Student: The target is LYR motif-containing protein 5 from Wallemia ichthyophaga: MTNQNQRHAAIRLYKELHRIGRDYPNPRYEFHHKLRGMFENPQQISDKLKFLEYIKKETLSLISLAKYREMKRRYGSS

The starting antibody Fv is: VH: QVQLQQPGAEVVKPGASVRLSCKASGYTFTGDFMNWVKQRPGQGLEWIGNILPRLDAVNHNEKFKSKATLTADTSSSTAYMQLSSLTSDDSAVYYCARTAGPFWENQYWGQGTTLTVSS VL: DVQMTQSPASLSVSVGETVTITCRASENVGLAVAWYQQKQGKSPQLLVYAAFMLSAGVPSRFSGSGSGTQYSLKINSLQSEDFGSYYCQHMRLPSGTFGSGTKLEIK

Predicted starting complex, target first:
């Protein structure tokens, strides 16, 4: 993957994370502010990509946890 | 404002068990991991484990798997750690710390409970 | 089972000097590294999360860097309030192992 392709991939993933973060269950965490601060920090593009993928995985896991709890509360069965 | 309240001190005899508490306020207790950290006098920090109260999901440092039992009471927003078969090696300060969000920052710590195991 | 190897174990330095503390992870931790300062008798305080993000209220003389398995905390122009112990921690869930610590003392 060329350096320019990595930059485009990082920008796409950054935008995706902003969309995913709308579902983050704790609004006081300031997800979007922290994501912007991370992305604007000067780091190698390959490291930014790895960290964005890590954050995506962790964010989706936390959102899935919240949705799972809501389903259990609503339906109440095992 | 996030607060984690721990009792200041506990004194117990060898061979006994003790349950340490960490009462949380100022955030959604069930949605964040609560960590427990040990520090013996003059020594470094050791991660014991954590719990995600929403799912009662527990993770341990392997060293502490048989020593520590982590639980949470969501109705009182309190995390607990029970330490069993106490010895002098268990004398330490025990901290709770909240892991927030997908960036995993532990910004909020309790003041610590000093556990003394003494005959 | 990620291990964090922290060095040096101690430093004796003067106010105004620049210091660097390092931490090596036994495997790639993907920037999931935090740094803490601990004053004697106090709880640890978060300095840096995500390898390079300064926690709120932390002075800009502190900075974090690194990638893969090697990470560093740098303190420029040391102040008297900076003496104490420093710890790295990997934050790759589900675990959160600490480095052994670095004691920073006045020379």
């Amino acid at each position: 993957m060329t350096n320019q392709n990595q930059r485009h991939a990082a920008i796409r993933l950054y935008k995706e994370l902003h969309r995913i973060g709308r579902d983050y269950p704790n609004p006081r965490y300031e997800f979007h502010h922290k994501l912007r601060g991370m992305f604007e920090n000067p780091q190698q593009i390959s490291d930014k990509l790895k960290f964005l993928e890590y954050i995506k995985k962790e964010t989706l896991s936390l959102i899935s946890l919240a949705k799972y709890r809501e389903m259990k509360r609503r339906y109440g069965s095992s | 404002q996030v607060q984690l309240q721990q009792p200041g001190a506990e004194v117990v005899k060898p061979g006994a068990s003790v349950r340490l508490s960490c009462k949380a306020s100022g955030y959604t207790f069930t949605g964040d991991f609560m960590n427990w950290v040990k520090q013996r006098p003059g020594q470094g920090l050791e991660w014991i484990g954590n719990i995600l109260p929403r799912l009662d999901a527990v993770n341990h440092n392997e060293k502490f798997k048989s020593k520590a039992t982590l639980t949470a009471d969501t109705s009182s927003s309190t995390a607990y750690m029970q330490l069993s078969s106490l010895t002098s090696d268990d004398s330490a300060v025990y901290y709770c710390a909240r892991t927030a969000g997908p960036f995993w920052e532990n910004q909020y710590w309790g003041q610590g409970t000093t556990l003394t195991v003494s005959s | 089972d990620v291990q964090m190897t922290q060095s040096p174990a101690s430093l004796s330095v003067s106010v105004g000097e620049t210091v660097t503390i390092t931490c090596r992870a036994s495997e790639n931790v993907g920037l999931a590294v935090a740094w803490y300062q601990q004053k004697q008798g106090k709880s640890p305080q978060l300095l840096v999360y995500a390898a390079f993000m300064l926690s709120a209220g932390v002075p800009s003389r502190f900075s974090g860097s690194g990638s893969g398995t090697q990470y560093s905390l740098k303190i420029n122009s040391l102040q008297s309030e900076d003496f104490g112990s420093y710890y790295c921690q990997h934050m790759r869930l589900p675990s959160g192992t600490f480095g052994s610590g670095t004691k920073l003392e006045i020379k």

Tutor: Every structure here, and every gain, loss or lack of change in binding, is computed rather than measured.

Student: The first design combines H:L55->I, H:W104->F, L:S55->A and L:L93->P, with H: and L: marking the antibody's heavy and light chains, each numbered sequentially. What do the old residues touch, and what happens?

Tutor: H:L55 in CDR-H2 rests on the target's L65 and Y68, and H:W104 in CDR-H3 hydrogen bonds to Y54 and E58. L:L93 in CDR-L3 grazes that same pair, while L:S55 in CDR-L2 has no lasting contact. Together the replacements are predicted to strengthen binding, making this the current lead.

H:F104 gives up the hydrogen bonds but lies against F51, Y54 and E58, and L:P93 settles on Y54. Neither position 55 holds a steady contact. Better packing around the target's aromatic rings may explain the gain, though no single replacement can take the credit.

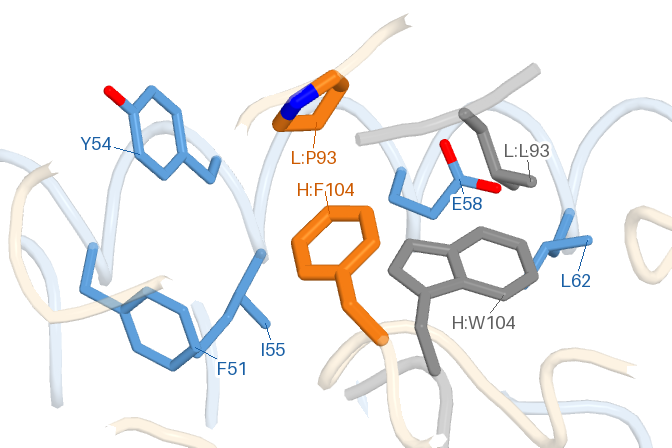
H:W104->F and L:L93->P near F51, Y54 and E58, with old side chains gray, new ones orange and target residues blue. These views use one predicted model apiece and draw its polar contacts as dashes; the text counts only contacts that most of the models share.

Student: What about H:G31->S with H:E105->D?

Tutor: H:G31 in CDR-H1 only brushes L62. H:E105 in CDR-H3 hydrogen bonds to Y29 and forms a salt bridge with K34. The pair is predicted to weaken binding. H:S31 reaches L65 and H:D105 keeps both polar links, but H:F104 loses F51. The shorter acid might tug the loop out of position, although the serine could equally be responsible.

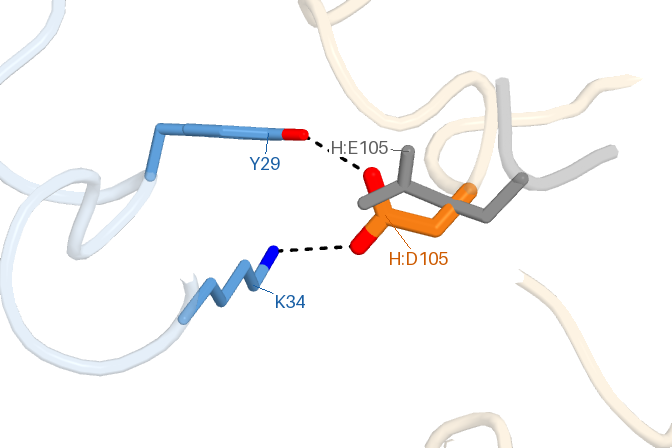
H:E105->D beside the target's Y29 and K34.

Student: And if H:E105->T comes with H:G101->P?

Tutor: The glutamate holds Y29 and K34 as before, and H:G101, also in CDR-H3, lightly touches Y24 and Y29. Predicted binding weakens sharply. No reliable pose emerges, so there are no new contacts to read. Threonine cannot form the salt bridge, and proline restricts a backbone that glycine leaves flexible; either could disrupt the loop.

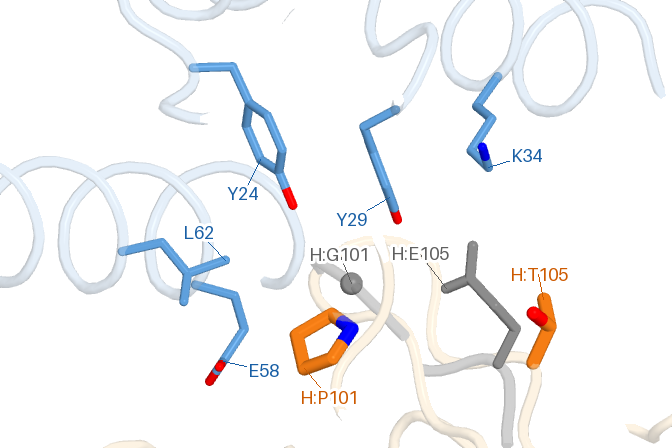
H:G101->P and H:E105->T, with the target's Y24, Y29 and K34.

Student: How does H:F104->L fare alone?

Tutor: In the current lead, that ring lies against F51, Y54 and E58. Leucine is predicted to weaken binding. It keeps only Y54, and L:A32 also loses its contact with F51. Being hydrophobic seems insufficient here: a broad, flat ring probably spans this helical surface better than a smaller branched side chain.

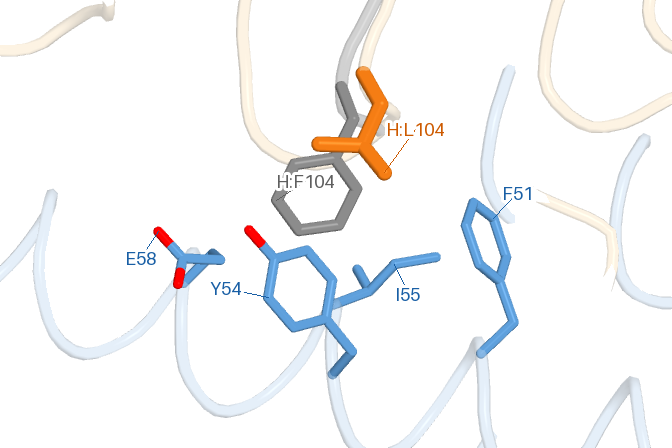
H:F104->L among the target's F51, Y54, I55 and E58.

Student: What does L:Y49->I do?

Tutor: L:Y49 is a framework residue that just grazes K34. Replacing it is predicted to weaken binding greatly, and the complex has no dependable pose. So faint a contact doesn't explain that. The tyrosine may support the neighboring loops, as residues at this part of a light chain often do.

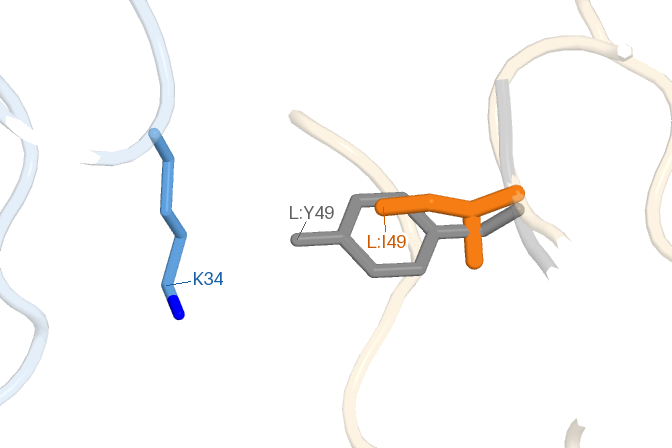
L:Y49->I near the target's K34.

Student: What happens with H:R54->E?

Tutor: This CDR-H2 arginine lies against L65 and R69, bringing two positive charges close together. Reversing its charge is predicted to strengthen binding, and the design becomes the current lead. H:E54 keeps both contacts and forms a salt bridge with R69. H:T30 also gains a hydrogen bond to R69, while L:F52 loses N41. Relief of the charge repulsion is a likely reason for the gain.

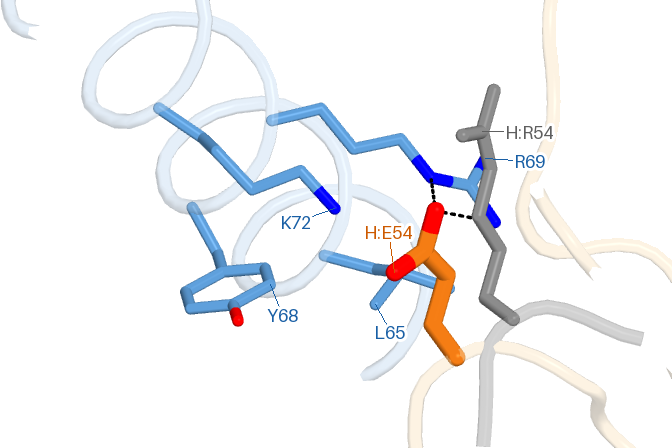
H:R54->E with the target's L65, Y68, R69 and K72.

Student: And L:G30->D, in CDR-L1?

Tutor: The glycine skims D47, K50, F51 and Y54. With aspartate, predicted binding is essentially unchanged, so the current lead stays. L:D30 rests against K50 but also sits near the negative D47. Attraction and repulsion may cancel on this mixed surface.

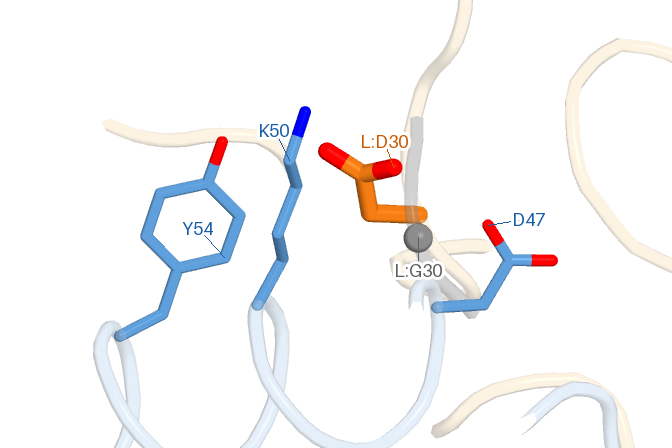
L:G30->D near the target's D47, K50 and Y54.

Student: How about H:F29->A, H:F104->V, L:L31->N and L:F52->Q together?

Tutor: H:F29 in CDR-H1 has no persistent target contact, while H:F104 covers F51, Y54 and E58. L:L31 in CDR-L1 leans on D47 and F51, and L:F52 in CDR-L2 on Q43. This design is predicted to weaken binding severely.

The antibody adopts a different pose, with only glancing contacts from the new residues: H:A29 to R28, H:V104 and L:N31 to Y54, and L:Q52 to K50. Lost hydrophobic cover over F51 is a plausible cause, consistent with H:F104->L, but the other replacements may contribute.

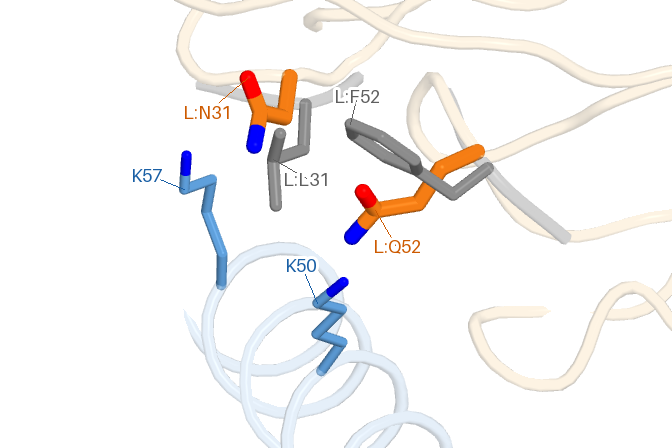
L:L31->N and L:F52->Q near the target's K50 and K57, with the old binder laid onto the new pose.

Student: What comes of pairing H:F103->L with L:L31->F?

Tutor: H:F103 in CDR-H3 nestles among Y29, F31, K34, L35 and I55, and L:L31 touches D47 and F51. The prediction is for binding to stay about level, so neither replacement is kept. The pose shifts: H:L103 now meets M38, F51, Y54, I55 and E58, and L:F31 meets K50, F51 and Y54. L:F52 and L:M53 gain F51 as H:F104 loses it. The new packing may simply offset the old, so this doesn't show that leucine alone would be tolerated.

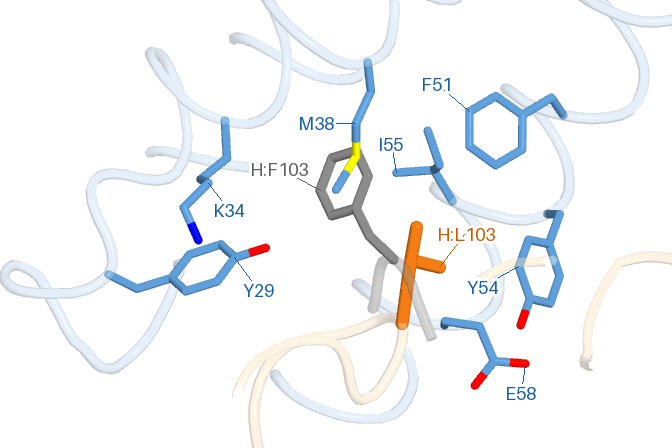
H:F103->L with the target's Y29, K34, M38, F51, Y54, I55 and E58.

Student: What about H:L52->Y?

Tutor: This CDR-H2 leucine touches L65. Tyrosine is predicted to strengthen binding and joins the current lead. It reaches L62 as well as L65, so the larger ring probably covers more of the helix's hydrophobic face. Nearby, H:E54 gains a salt bridge with K72 and leaves L65, and H:T30 loses its hydrogen bond to R69.

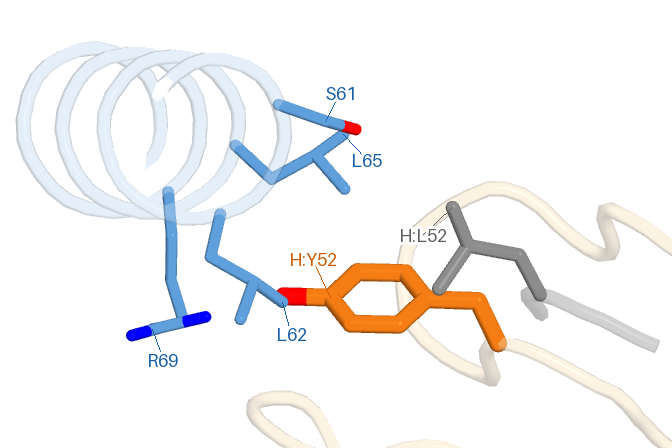
H:L52->Y beside the target's S61, L62, L65 and R69.

Student: And H:I55->L together with H:F103->D?

Tutor: In the current lead, H:I55 rests on L65 and Y68. H:F103 is surrounded by Y29, F31, K34, L35, M38, F51 and I55, and makes a backbone hydrogen bond to Y29. The combination is predicted to weaken binding by a wide margin.

The pose moves, H:L55 turns to R69, and H:D103 retains only a hydrogen bond to Y29. H:Y52 loses L62, and the salt bridge to K72 goes. I suspect the aspartate most, since a small charged group suits a largely hydrophobic pocket poorly, but this design doesn't separate the two.

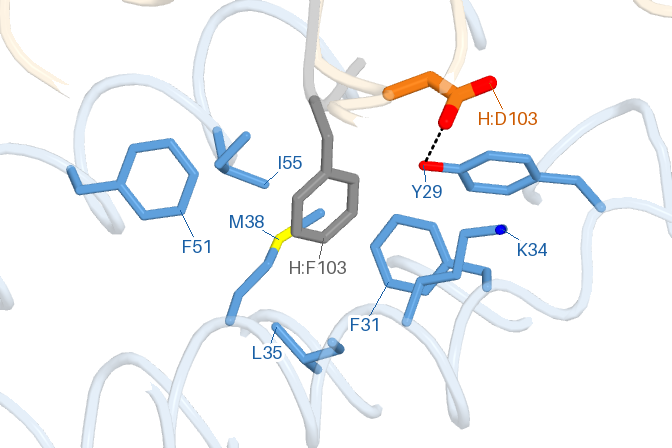
H:F103->D with the target's Y29, F31, K34, L35, M38, F51 and I55.

Student: What follows from H:F33->P and H:E54->G?

Tutor: H:F33 in CDR-H1 hardly reaches E58, whereas H:E54 lies against Y68 and R69 and pairs with K72. These replacements are predicted to strengthen binding, and both enter the current lead.

H:P33 still only grazes E58, and H:G54 has no stable contact. However, H:Y52 now packs against E58 and hydrogen bonds to it. One or both replacements may let the tyrosine settle better. The salt bridge appears dispensable in this setting, suggesting that the earlier gain at H:54 owed much to removing the arginine.

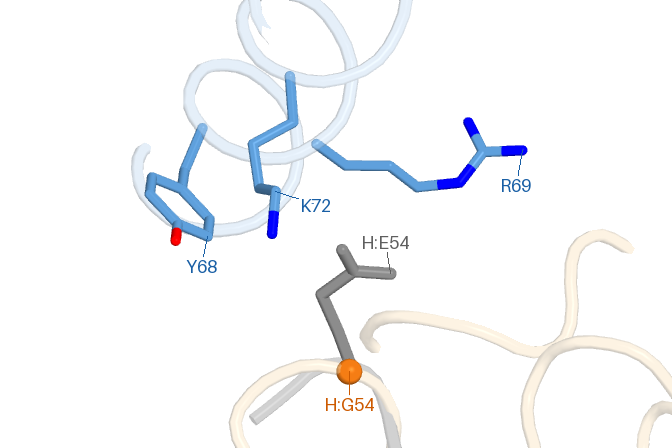
H:E54->G near the target's Y68, R69 and K72.

Student: What does L:F52->Q do by itself?

Tutor: The phenylalanine touches Q43, in a target loop. Glutamine is predicted to leave binding much the same and isn't carried forward. It contacts N41 instead, and H:T30 gains a backbone hydrogen bond to R69. This polar edge seems to accept either side chain, so L:F52->Q alone is unlikely to explain the earlier combined design's large drop.

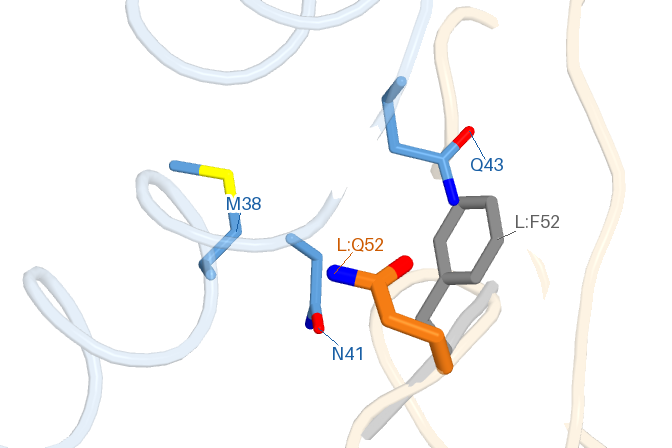
L:F52->Q near the target's M38, N41 and Q43.

Student: And H:F103->A?

Tutor: The ring fills the pocket lined by Y29, F31, K34, L35, M38, F51 and I55. Trimming it is predicted to weaken binding dramatically. H:A103 merely brushes F51, Y54 and I55. Its neighbors change too: H:P102 trades L62 for I55, and H:F104 loses F51 and Y54. As a lone replacement, this suggests that hydrophobic bulk at H:103 anchors the whole loop.

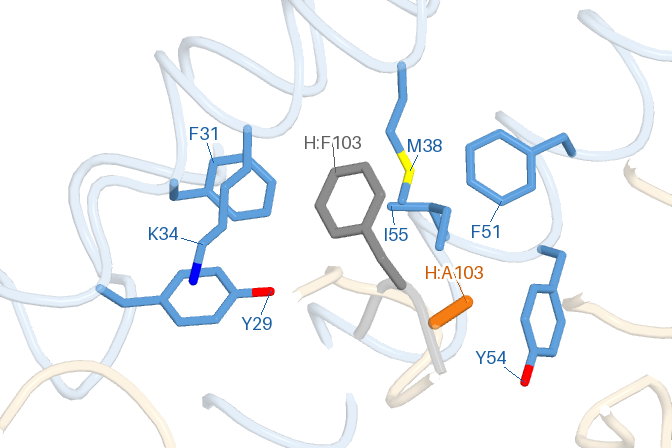
H:F103->A with the target's Y29, F31, K34, M38, F51, Y54 and I55.

Student: How does L:L31->F fare alongside L:Y49->S?

Tutor: L:L31 now sits against Q43, D47, K48 and F51, and L:Y49 still just skims K34. Predicted binding is far weaker. L:F31 preserves the leucine's contacts, while L:S49 has no steady ones. Elsewhere, H:F103 loses M38, H:E105 no longer packs against Y29, and L:M53 loses G37. Given L:Y49->I, the missing tyrosine is the likelier cause, perhaps because it braces these residues.

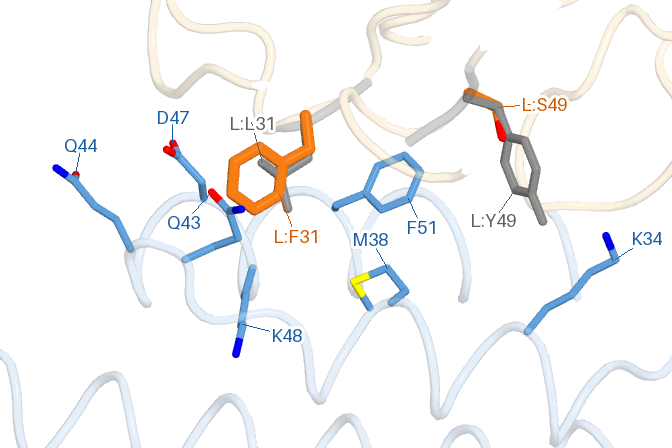
L:L31->F and L:Y49->S near the target's K34, Q43, D47, K48 and F51.

Student: What about H:G101->A?

Tutor: The glycine makes only light contact with Y24 and Y29. Adding a methyl group is predicted to weaken binding substantially. H:A101 does pack against Y29, but H:P102 loses E58 and T59, and H:F104 loses F51. The loop probably needs glycine's small size or backbone freedom to seat those residues, which also fits the proline design.

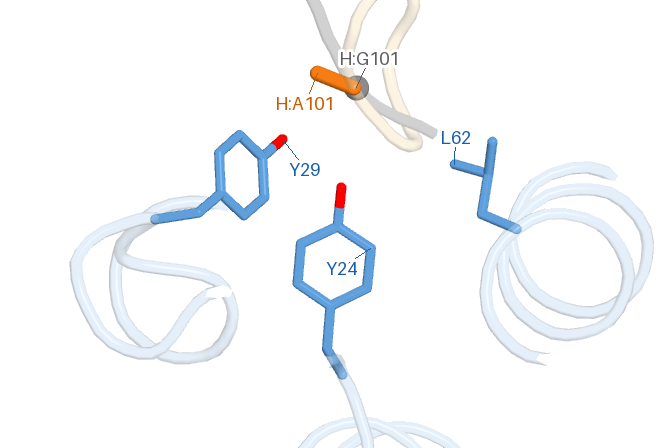
H:G101->A beside the target's Y24, Y29 and L62.

Student: Which design comes out best overall?

Tutor: The current lead, reached with H:F33->P and H:E54->G. Relative to the start, it carries H:F33->P, H:L52->Y, H:R54->G, H:L55->I, H:W104->F, L:S55->A and L:L93->P. Together they are predicted to strengthen binding greatly, with a confidently modelled interface.

Its sequence is: VH: QVQLQQPGAEVVKPGASVRLSCKASGYTFTGDPMNWVKQRPGQGLEWIGNIYPGIDAVNHNEKFKSKATLTADTSSSTAYMQLSSLTSDDSAVYYCARTAGPFFENQYWGQGTTLTVSS VL: DVQMTQSPASLSVSVGETVTITCRASENVGLAVAWYQQKQGKSPQLLVYAAFMLAAGVPSRFSGSGSGTQYSLKINSLQSEDFGSYYCQHMRPPSGTFGSGTKLEIK

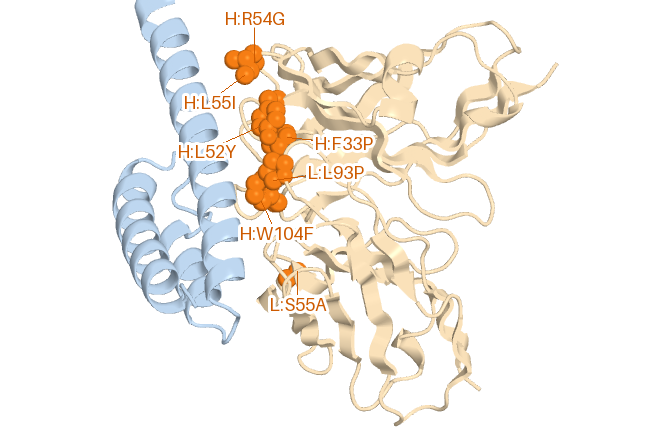
The final complex, with the target pale blue, the binder pale orange and side chains that differ from the start as orange spheres.

Student: So what does this target want from a binder?

Tutor: The predictions favor a well-seated, hydrophobic CDR-H3. H:F103 fills the pocket around F31, L35, M38 and I55, and H:F104 lays a ring across F51 and Y54. H:P102, never varied, packs between the target's Y24 and Y29 on one side and E58, T59 and L62 on the other. Glycine is favored at H:101, and glutamate at H:105, facing Y29 and K34.

Around that core, they favor tyrosine at H:52 to cover L62 and L65 and hydrogen bond to E58. In the light chain, L:L31 and L:P93 add nonpolar cover over F51 and Y54, and L:Y49 is worth keeping despite its faint contact. L:30 and L:52 look more permissive.

They disfavor a positive charge at H:54 beside R69, small or charged side chains at H:103, smaller aliphatic ones at H:104, and added bulk at H:101. An extra contact seems worth little if it unseats the central loop.